Biochemist: The target is a peptidase propeptide and YPEB domain-containing protein from Aquificota.

Target sequence: MLFQKSFWLNLVLLVGFSFSCPASISIEDAIRIAKPYVGEVIHSSKGQSKKTGECYYRVRGTEGTALIDAKDGKLIRFYRSR

Starting antibody Fv, numbered sequentially along each chain: VH: QVQLTESGPGLVAPSQSLSITCTVSGFSLTYYVDHWVRQPPGKGLEWLVVISPIGNTYYNSALKSRLSISKDNSKSQVFLKMNSLQTDDTAMYYCARLYLTWYWGQGTTLTVSS VL: DIELTQSPATLSVTPGDSVSLSCRASQSVSNSLHWYQQKSHESPRLLIKYANRLESGIPSRFSGSGSGTDFTLSINSVETEDFGMYFCQQDTRYPITFGGGTKLEIK

The two are predicted to dock like this:
């Protein structure tokens, strides 16, 4: 298995295909911002808008789910449970 | 830059109510989370309550029956009310705001004494 | 509630000494453990967030380590401005809780 081929392929894939989108805040920051909306956190993940390509954090908790902008930490949306 | 300033009555008698205002300057208020924390003289910090930008609240359960929090985003103010004060409610009261980091006020002293 | 136990209660040291302060949680807080300094008549000052991330403007002689339940704040070569109270704080779940503090004082 050739690391040089895998390296170039991985480099191209990382630059062109990567899930990474610009984020100025960490998932931990997003969770802390989201807690007053969602209560006890159950699950969190990073997502990317298909329409805009922008990153967000999805934080789901006992009281609902918050979408937090990954660049500036603003609340994009809150969905209350039930 | 960012400043939080608490204002309150200073001295109150037992059984009275406390009303403290936190005034915030230096940034937009619509997505920040506001907390109240107190510190009795010579003791540690006790978290009281949080309010979200949309009004979700979580109270310290030991004090919940006596506390209320509200905010006025148009005035950049957060309000703490505590009923049925006793001498052990004597403390420094801080407002604190979370965004990407914490911003603390300088605190305001409450003394509960006859 | 998650109880945070700090030890020792007091550390008496000479400037230039290196020290470690302990914080233990009654249940896991993952990395959601933060360290504060508080000097007399001042509000708390954040030093370390998320167990080991130095806050902007804090001297590099401060560092943090640990995860889960056992956490350490380290100060390499204590300076005279470092004397005061040190608190740990968790925000994994409500209520937010603080440790009882460690007083760092001059010997």

Structural biologist: All structures and binding changes here come from a model's prediction of each variant's interface, not from measurement.

Biochemist: What does the first trial, VL Y94D, do?

Structural biologist: It comes out far behind in the prediction, so the starting design remains the incumbent. This CDR-L3 tyrosine rests against target K35, and its backbone hydrogen-bonds to target E40. The variant cannot be placed reliably, but a short aspartate probably cannot replace the ring's packing.

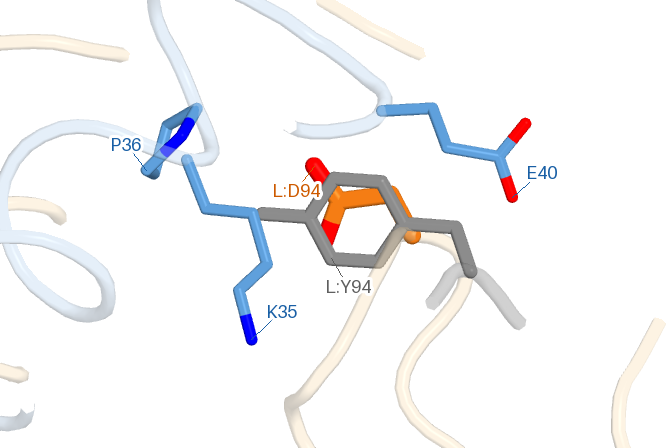
VL Y94D near target K35, P36 and E40, with the old side chain gray, the new one orange and target residues blue. Here and below, any dashes link polar atoms that lie close in one sampled model; the text goes by what most predictions agree on, which may be fewer bonds.

Biochemist: How about VH Y99R?

Structural biologist: That also falls far behind. In CDR-H3, the tyrosine lies against target D72 and hydrogen-bonds to its backbone. Arginine might seem suited to an aspartate, but no dependable pose emerges to show what it does.

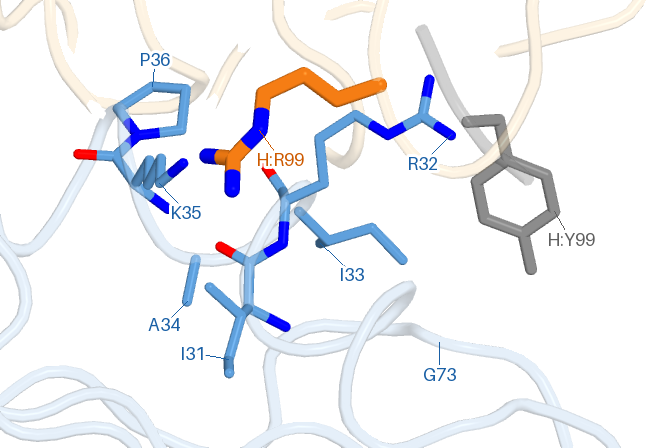
VH Y99R laid onto the earlier design's pose, near target R32, I33 and G73.

Biochemist: And VH L100M with VL R53N?

Structural biologist: The prediction puts the pair far behind. The CDR-H3 leucine touches target I25, while the CDR-L2 arginine forms a salt bridge with target E28. Asparagine lacks that charge, but with two substitutions and an uncertain pose, neither can be singled out.

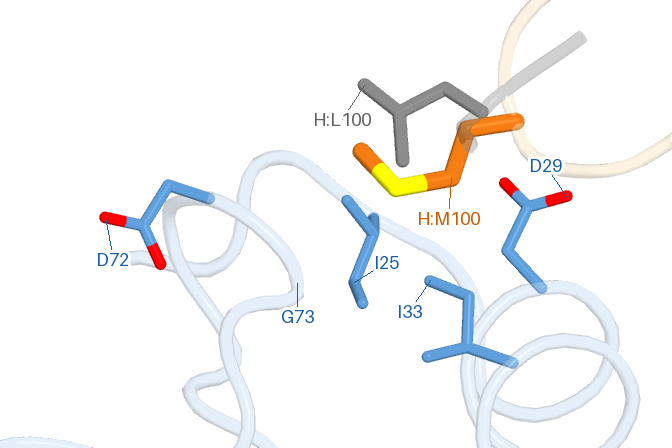
VH L100M laid onto the earlier design's pose, near target I25, D29 and I33.

Biochemist: What happens with VH S52T and VH Y58R?

Structural biologist: They come out far ahead, giving a new incumbent. Both sit in CDR-H2. Threonine keeps serine's packing against target P36 and Y37. The tyrosine contacts target P36 and G39; arginine stays against P36, hydrogen-bonds to its backbone and adds a salt bridge to target E63. That bridge plausibly helps, even as VH V33 loses touch with P36, though this trial doesn't separate the substitutions.

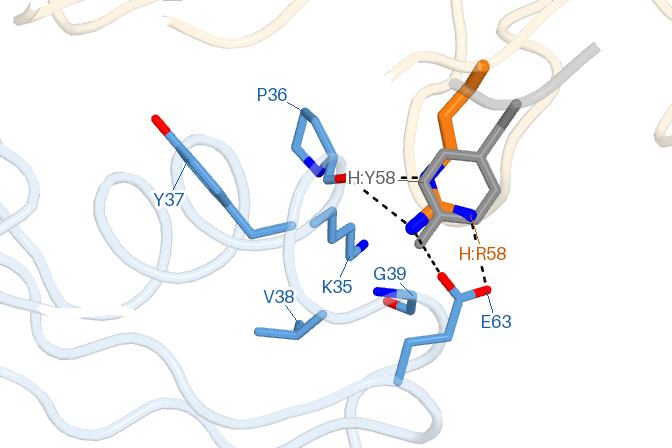
VH Y58R with target P36, G39 and E63.

Biochemist: What about VL R53K?

Structural biologist: It comes out about level and isn't kept. Lysine preserves the positive charge and the salt bridge to target E28. Nearby, VL Y50 loses its packing against target R32 at no apparent cost.

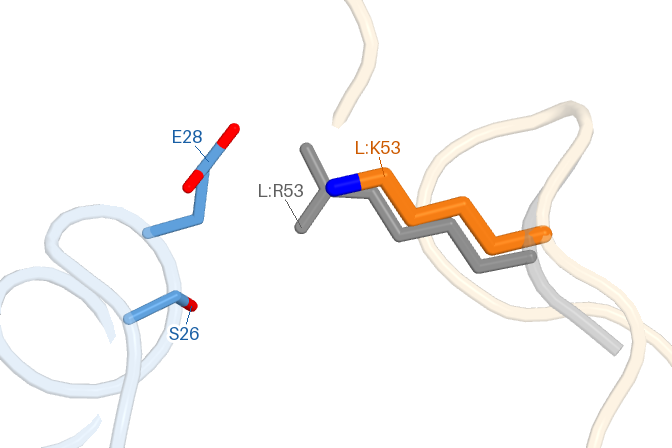
VL R53K beside target S26 and E28.

Biochemist: And VL R53K together with VL Y94D?

Structural biologist: That combination lands behind the incumbent. Neither new residue holds a stable contact, so the bridge to target E28 and the ring's packing against target K35 and P36 disappear. VH R58 also loses its hydrogen bond to P36. Since the lysine alone is neutral, the aspartate is the likelier cause.

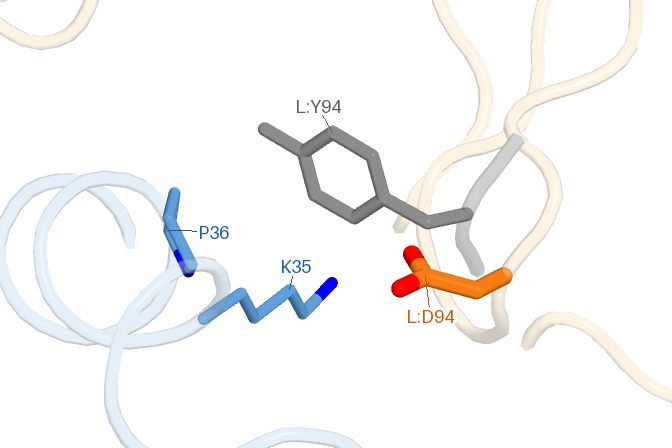
VL Y94D beside target K35 and P36.

Biochemist: How does VH L100P fare?

Structural biologist: It comes out ahead in the prediction and is carried forward. Leucine touches target I25 and D29, proline only I25, but the surroundings shift. VH Y99 trades target D72 for target R32, VL S32 hydrogen-bonds to that arginine, and VL N31 to target E28, while VH I54 leaves target F78. Proline restricts the backbone, so it may favor a better-fitting CDR-H3 shape.

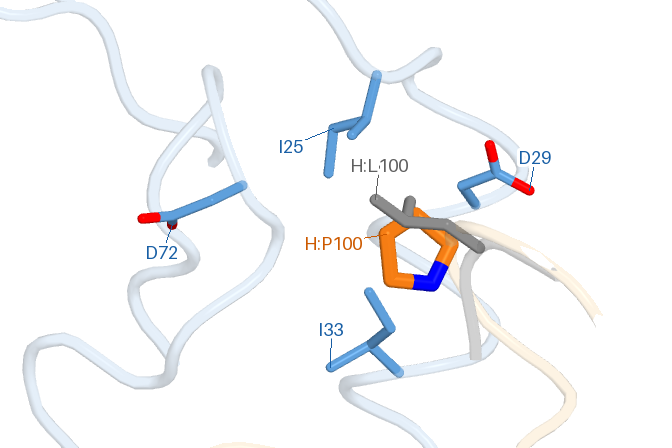
VH L100P with target I25, D29, I33 and D72.

Biochemist: What does VL S32A do?

Structural biologist: The prediction is essentially unchanged, and serine stays. In CDR-L1, alanine gives up the hydrogen bond to target R32 and only grazes it. VL D91 loses its backbone hydrogen bond to that arginine, while VL Y50 gains packing there. The hydroxyl seems dispensable.

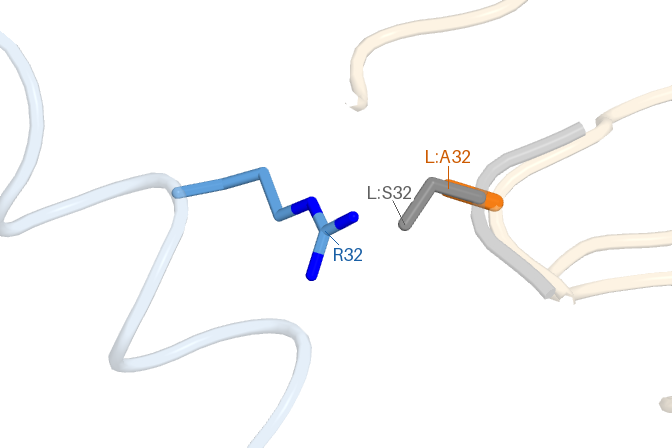
VL S32A beside target R32.

Biochemist: And VL Y94K?

Structural biologist: It comes out far behind. Tyrosine's packing against target K35 gives way to a glancing contact with target P36, and VL D91 loses its backbone hydrogen bond to target R32. With both charges faring poorly here, the position probably needs the ring's broad, uncharged surface.

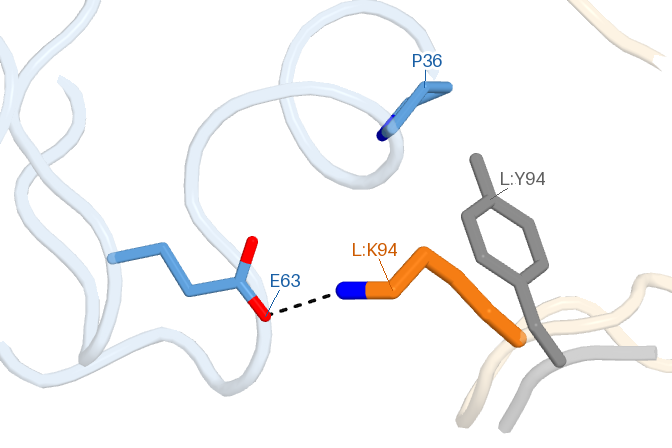
VL Y94K near target P36 and E63, with the old binder laid onto the new pose.

Biochemist: What about VH T52I with VH P100Y?

Structural biologist: Together they drop far behind. The incumbent's threonine fits against target P36 and Y37, and its proline against target I25. Both replacements are bulkier and might crowd the interface, but without a trustworthy pose the cause stays open.

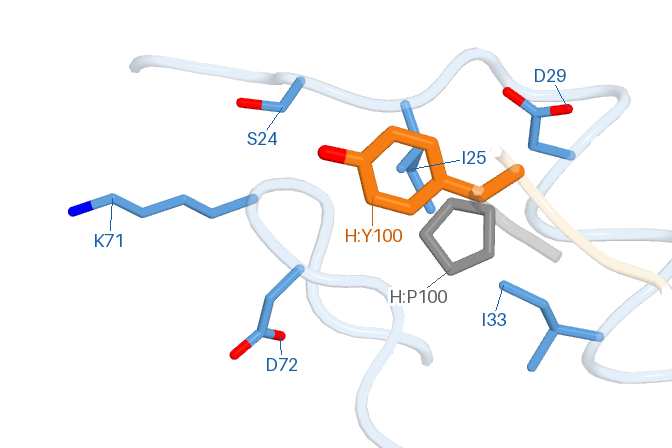
VH P100Y with target I25, D29, I33 and D72.

Biochemist: And VH Y32I with VL K49T?

Structural biologist: This trial also ends far behind in the prediction. The CDR-H1 tyrosine hydrogen-bonds to the backbone of target D72, whereas isoleucine finds no lasting partner. The framework lysine's salt bridge to target D29 is exchanged for a threonine hydrogen bond to target R32. Elsewhere, some packing is gained, but VH Y99 and VL S32 let go of that arginine. Either substitution could be responsible.

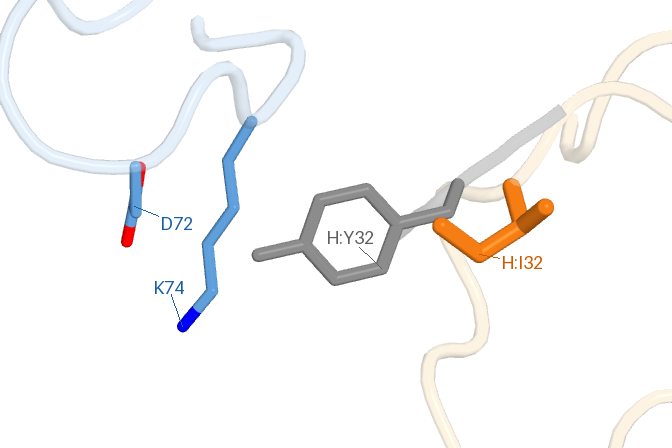
VH Y32I beside target D72 and K74.

Biochemist: How does VH Y31D do?

Structural biologist: It comes out ahead and joins the incumbent. The CDR-H1 tyrosine simply leans on target K74; aspartate keeps that contact and adds a salt bridge. VH I54 also picks up target L75. Complementing the lysine's charge is the likely benefit.

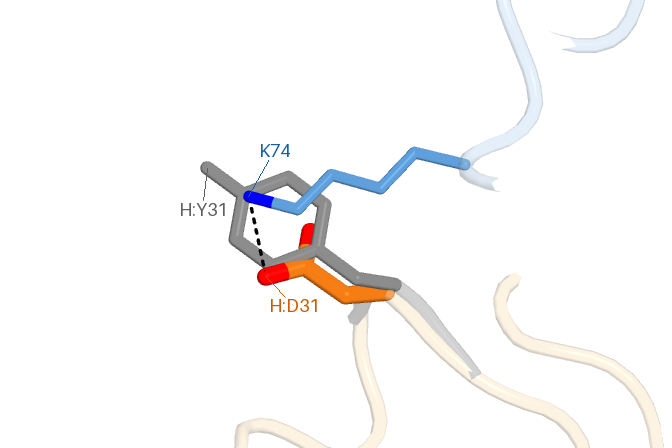
VH Y31D beside target K74.

Biochemist: What does VL R53K do on this incumbent?

Structural biologist: It finishes roughly even, so arginine stays. This time lysine makes no persistent contact, which suggests that the bridge to target E28 contributes little here.

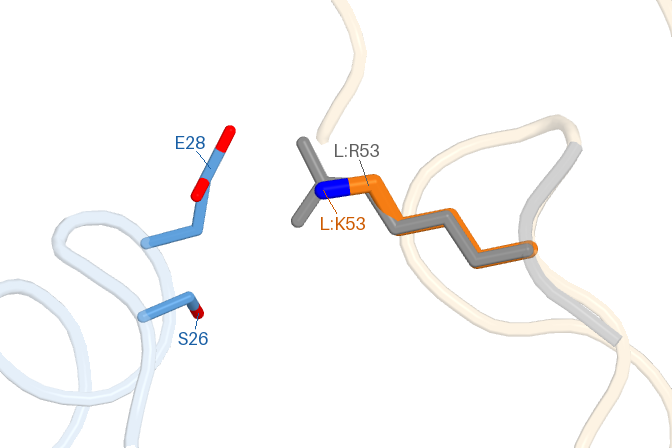
VL R53K near target S26 and E28.

Biochemist: And the reversal VH R58Y?

Structural biologist: The prediction places it behind. Tyrosine fails to hold the target, giving up arginine's contacts with target P36 and E63. VH I54 also loses target L75, and VL T92 its backbone hydrogen bond to target K35. Because VH T52 remains, this isolates a contribution from the arginine.

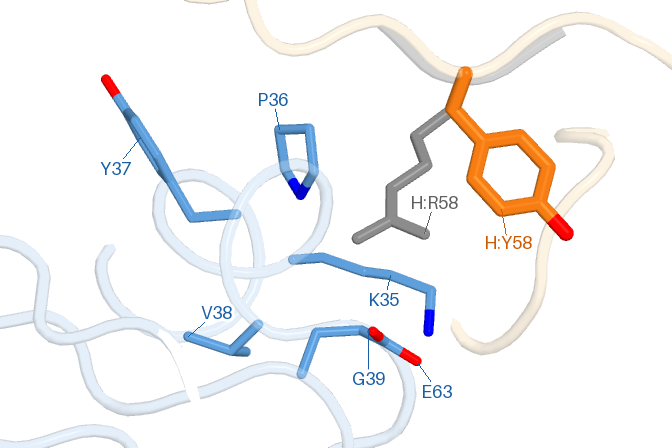
VH R58Y with target P36, G39 and E63.

Biochemist: What about VL E55L?

Structural biologist: It comes out about level and isn't adopted. Neither side chain at this CDR-L2 position steadily engages the target, which may explain the tolerance. VH P100 gains contact with target I33, without evident benefit.

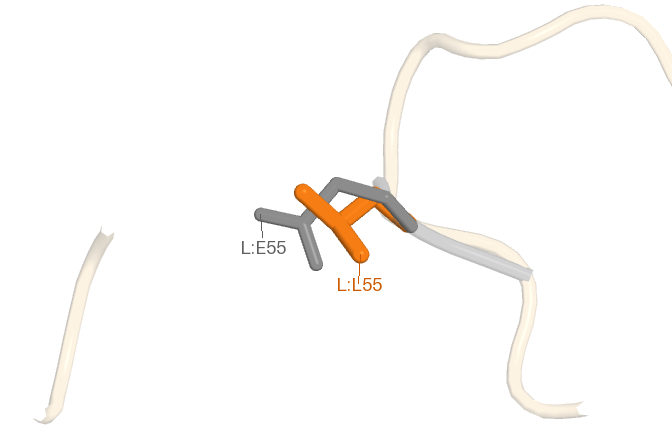
VL E55L, with no target residue close enough to be drawn.

Biochemist: And VH I54L with VL Y50R?

Structural biologist: They come out behind. In CDR-H2, leucine retains isoleucine's contacts with target Y37 and L75 and adds F78. In CDR-L2, tyrosine covers target E28 and D29, hydrogen-bonding to the latter's side chain and backbone. Arginine forms a salt bridge with D29 but sits near target R32, and VL R53 loses its bridge to E28. Repulsion between positive charges may outweigh the new pairing, though neither substitution is tested alone.

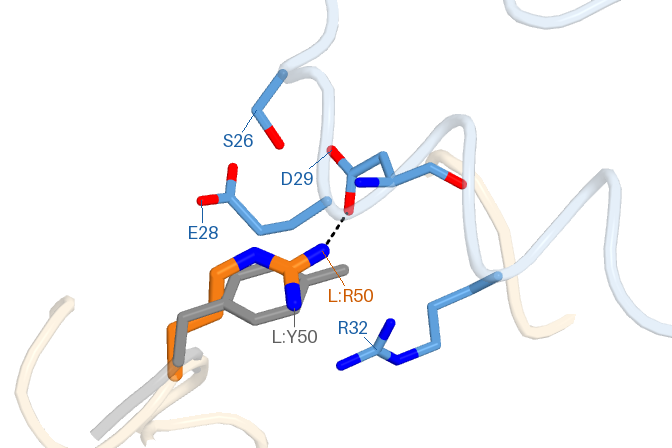
VL Y50R with target E28, D29 and R32.

Biochemist: How does VL S32N fare?

Structural biologist: It roughly ties with the incumbent, which stays. Asparagine keeps serine's hydrogen bond to target R32 and adds packing. Like the alanine result, this suggests a position tolerant of modest side chains.

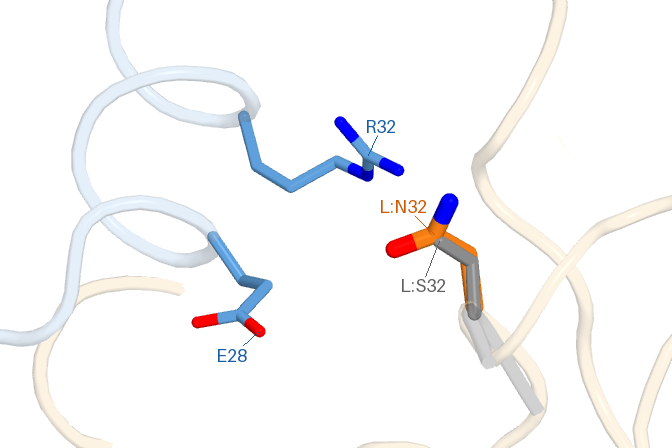
VL S32N beside target E28 and R32.

Biochemist: Which design is best overall?

Structural biologist: The one carrying VH Y31D, S52T, Y58R and L100P, with VL unchanged. It comes out far ahead of the start in the prediction, with a confidently modelled interface.

Its sequence: VH: QVQLTESGPGLVAPSQSLSITCTVSGFSLTDYVDHWVRQPPGKGLEWLVVITPIGNTRYNSALKSRLSISKDNSKSQVFLKMNSLQTDDTAMYYCARLYPTWYWGQGTTLTVSS VL: DIELTQSPATLSVTPGDSVSLSCRASQSVSNSLHWYQQKSHESPRLLIKYANRLESGIPSRFSGSGSGTDFTLSINSVETEDFGMYFCQQDTRYPITFGGGTKLEIK

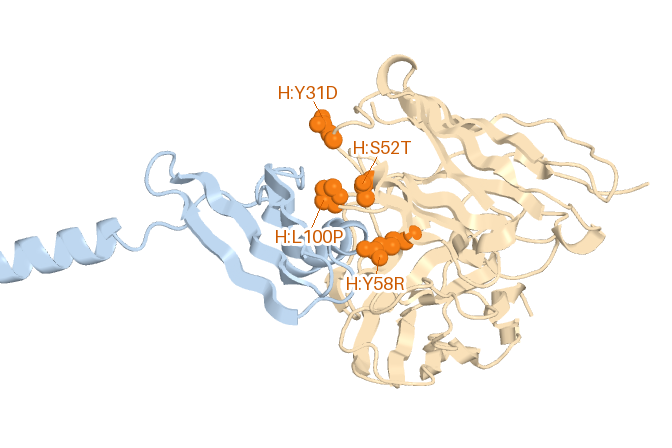
The whole final complex, with the target pale blue, the binder pale orange and side chains that differ from the start as orange spheres.

Biochemist: So what does this target want from a binder?

Structural biologist: The predictions favor well-placed complementary charges: aspartate at VH 31 for target K74, and arginine at VH 58 for target E63 and P36. VL D91 also pairs with target R32, though no trial varies it. For packing, they favor tyrosine at VL 94 against target K35 and P36, tyrosine over arginine at VH 99 against target R32 and I33, and proline at VH 100 beside target I25.

With less certainty, because the substitutions come paired, they favor a compact residue at VH 52, hydrogen-bonding tyrosines at VH 32 and VL 50, and lysine at VL 49. VL 32, 53 and 55 tolerate the single substitutions tried. The predictions argue against either charge at VL 94, and possibly against a positive charge at VL 50 near target R32. Trading a tyrosine for a charge appears to pay when the new side chain reaches an opposite charge without meeting a like one.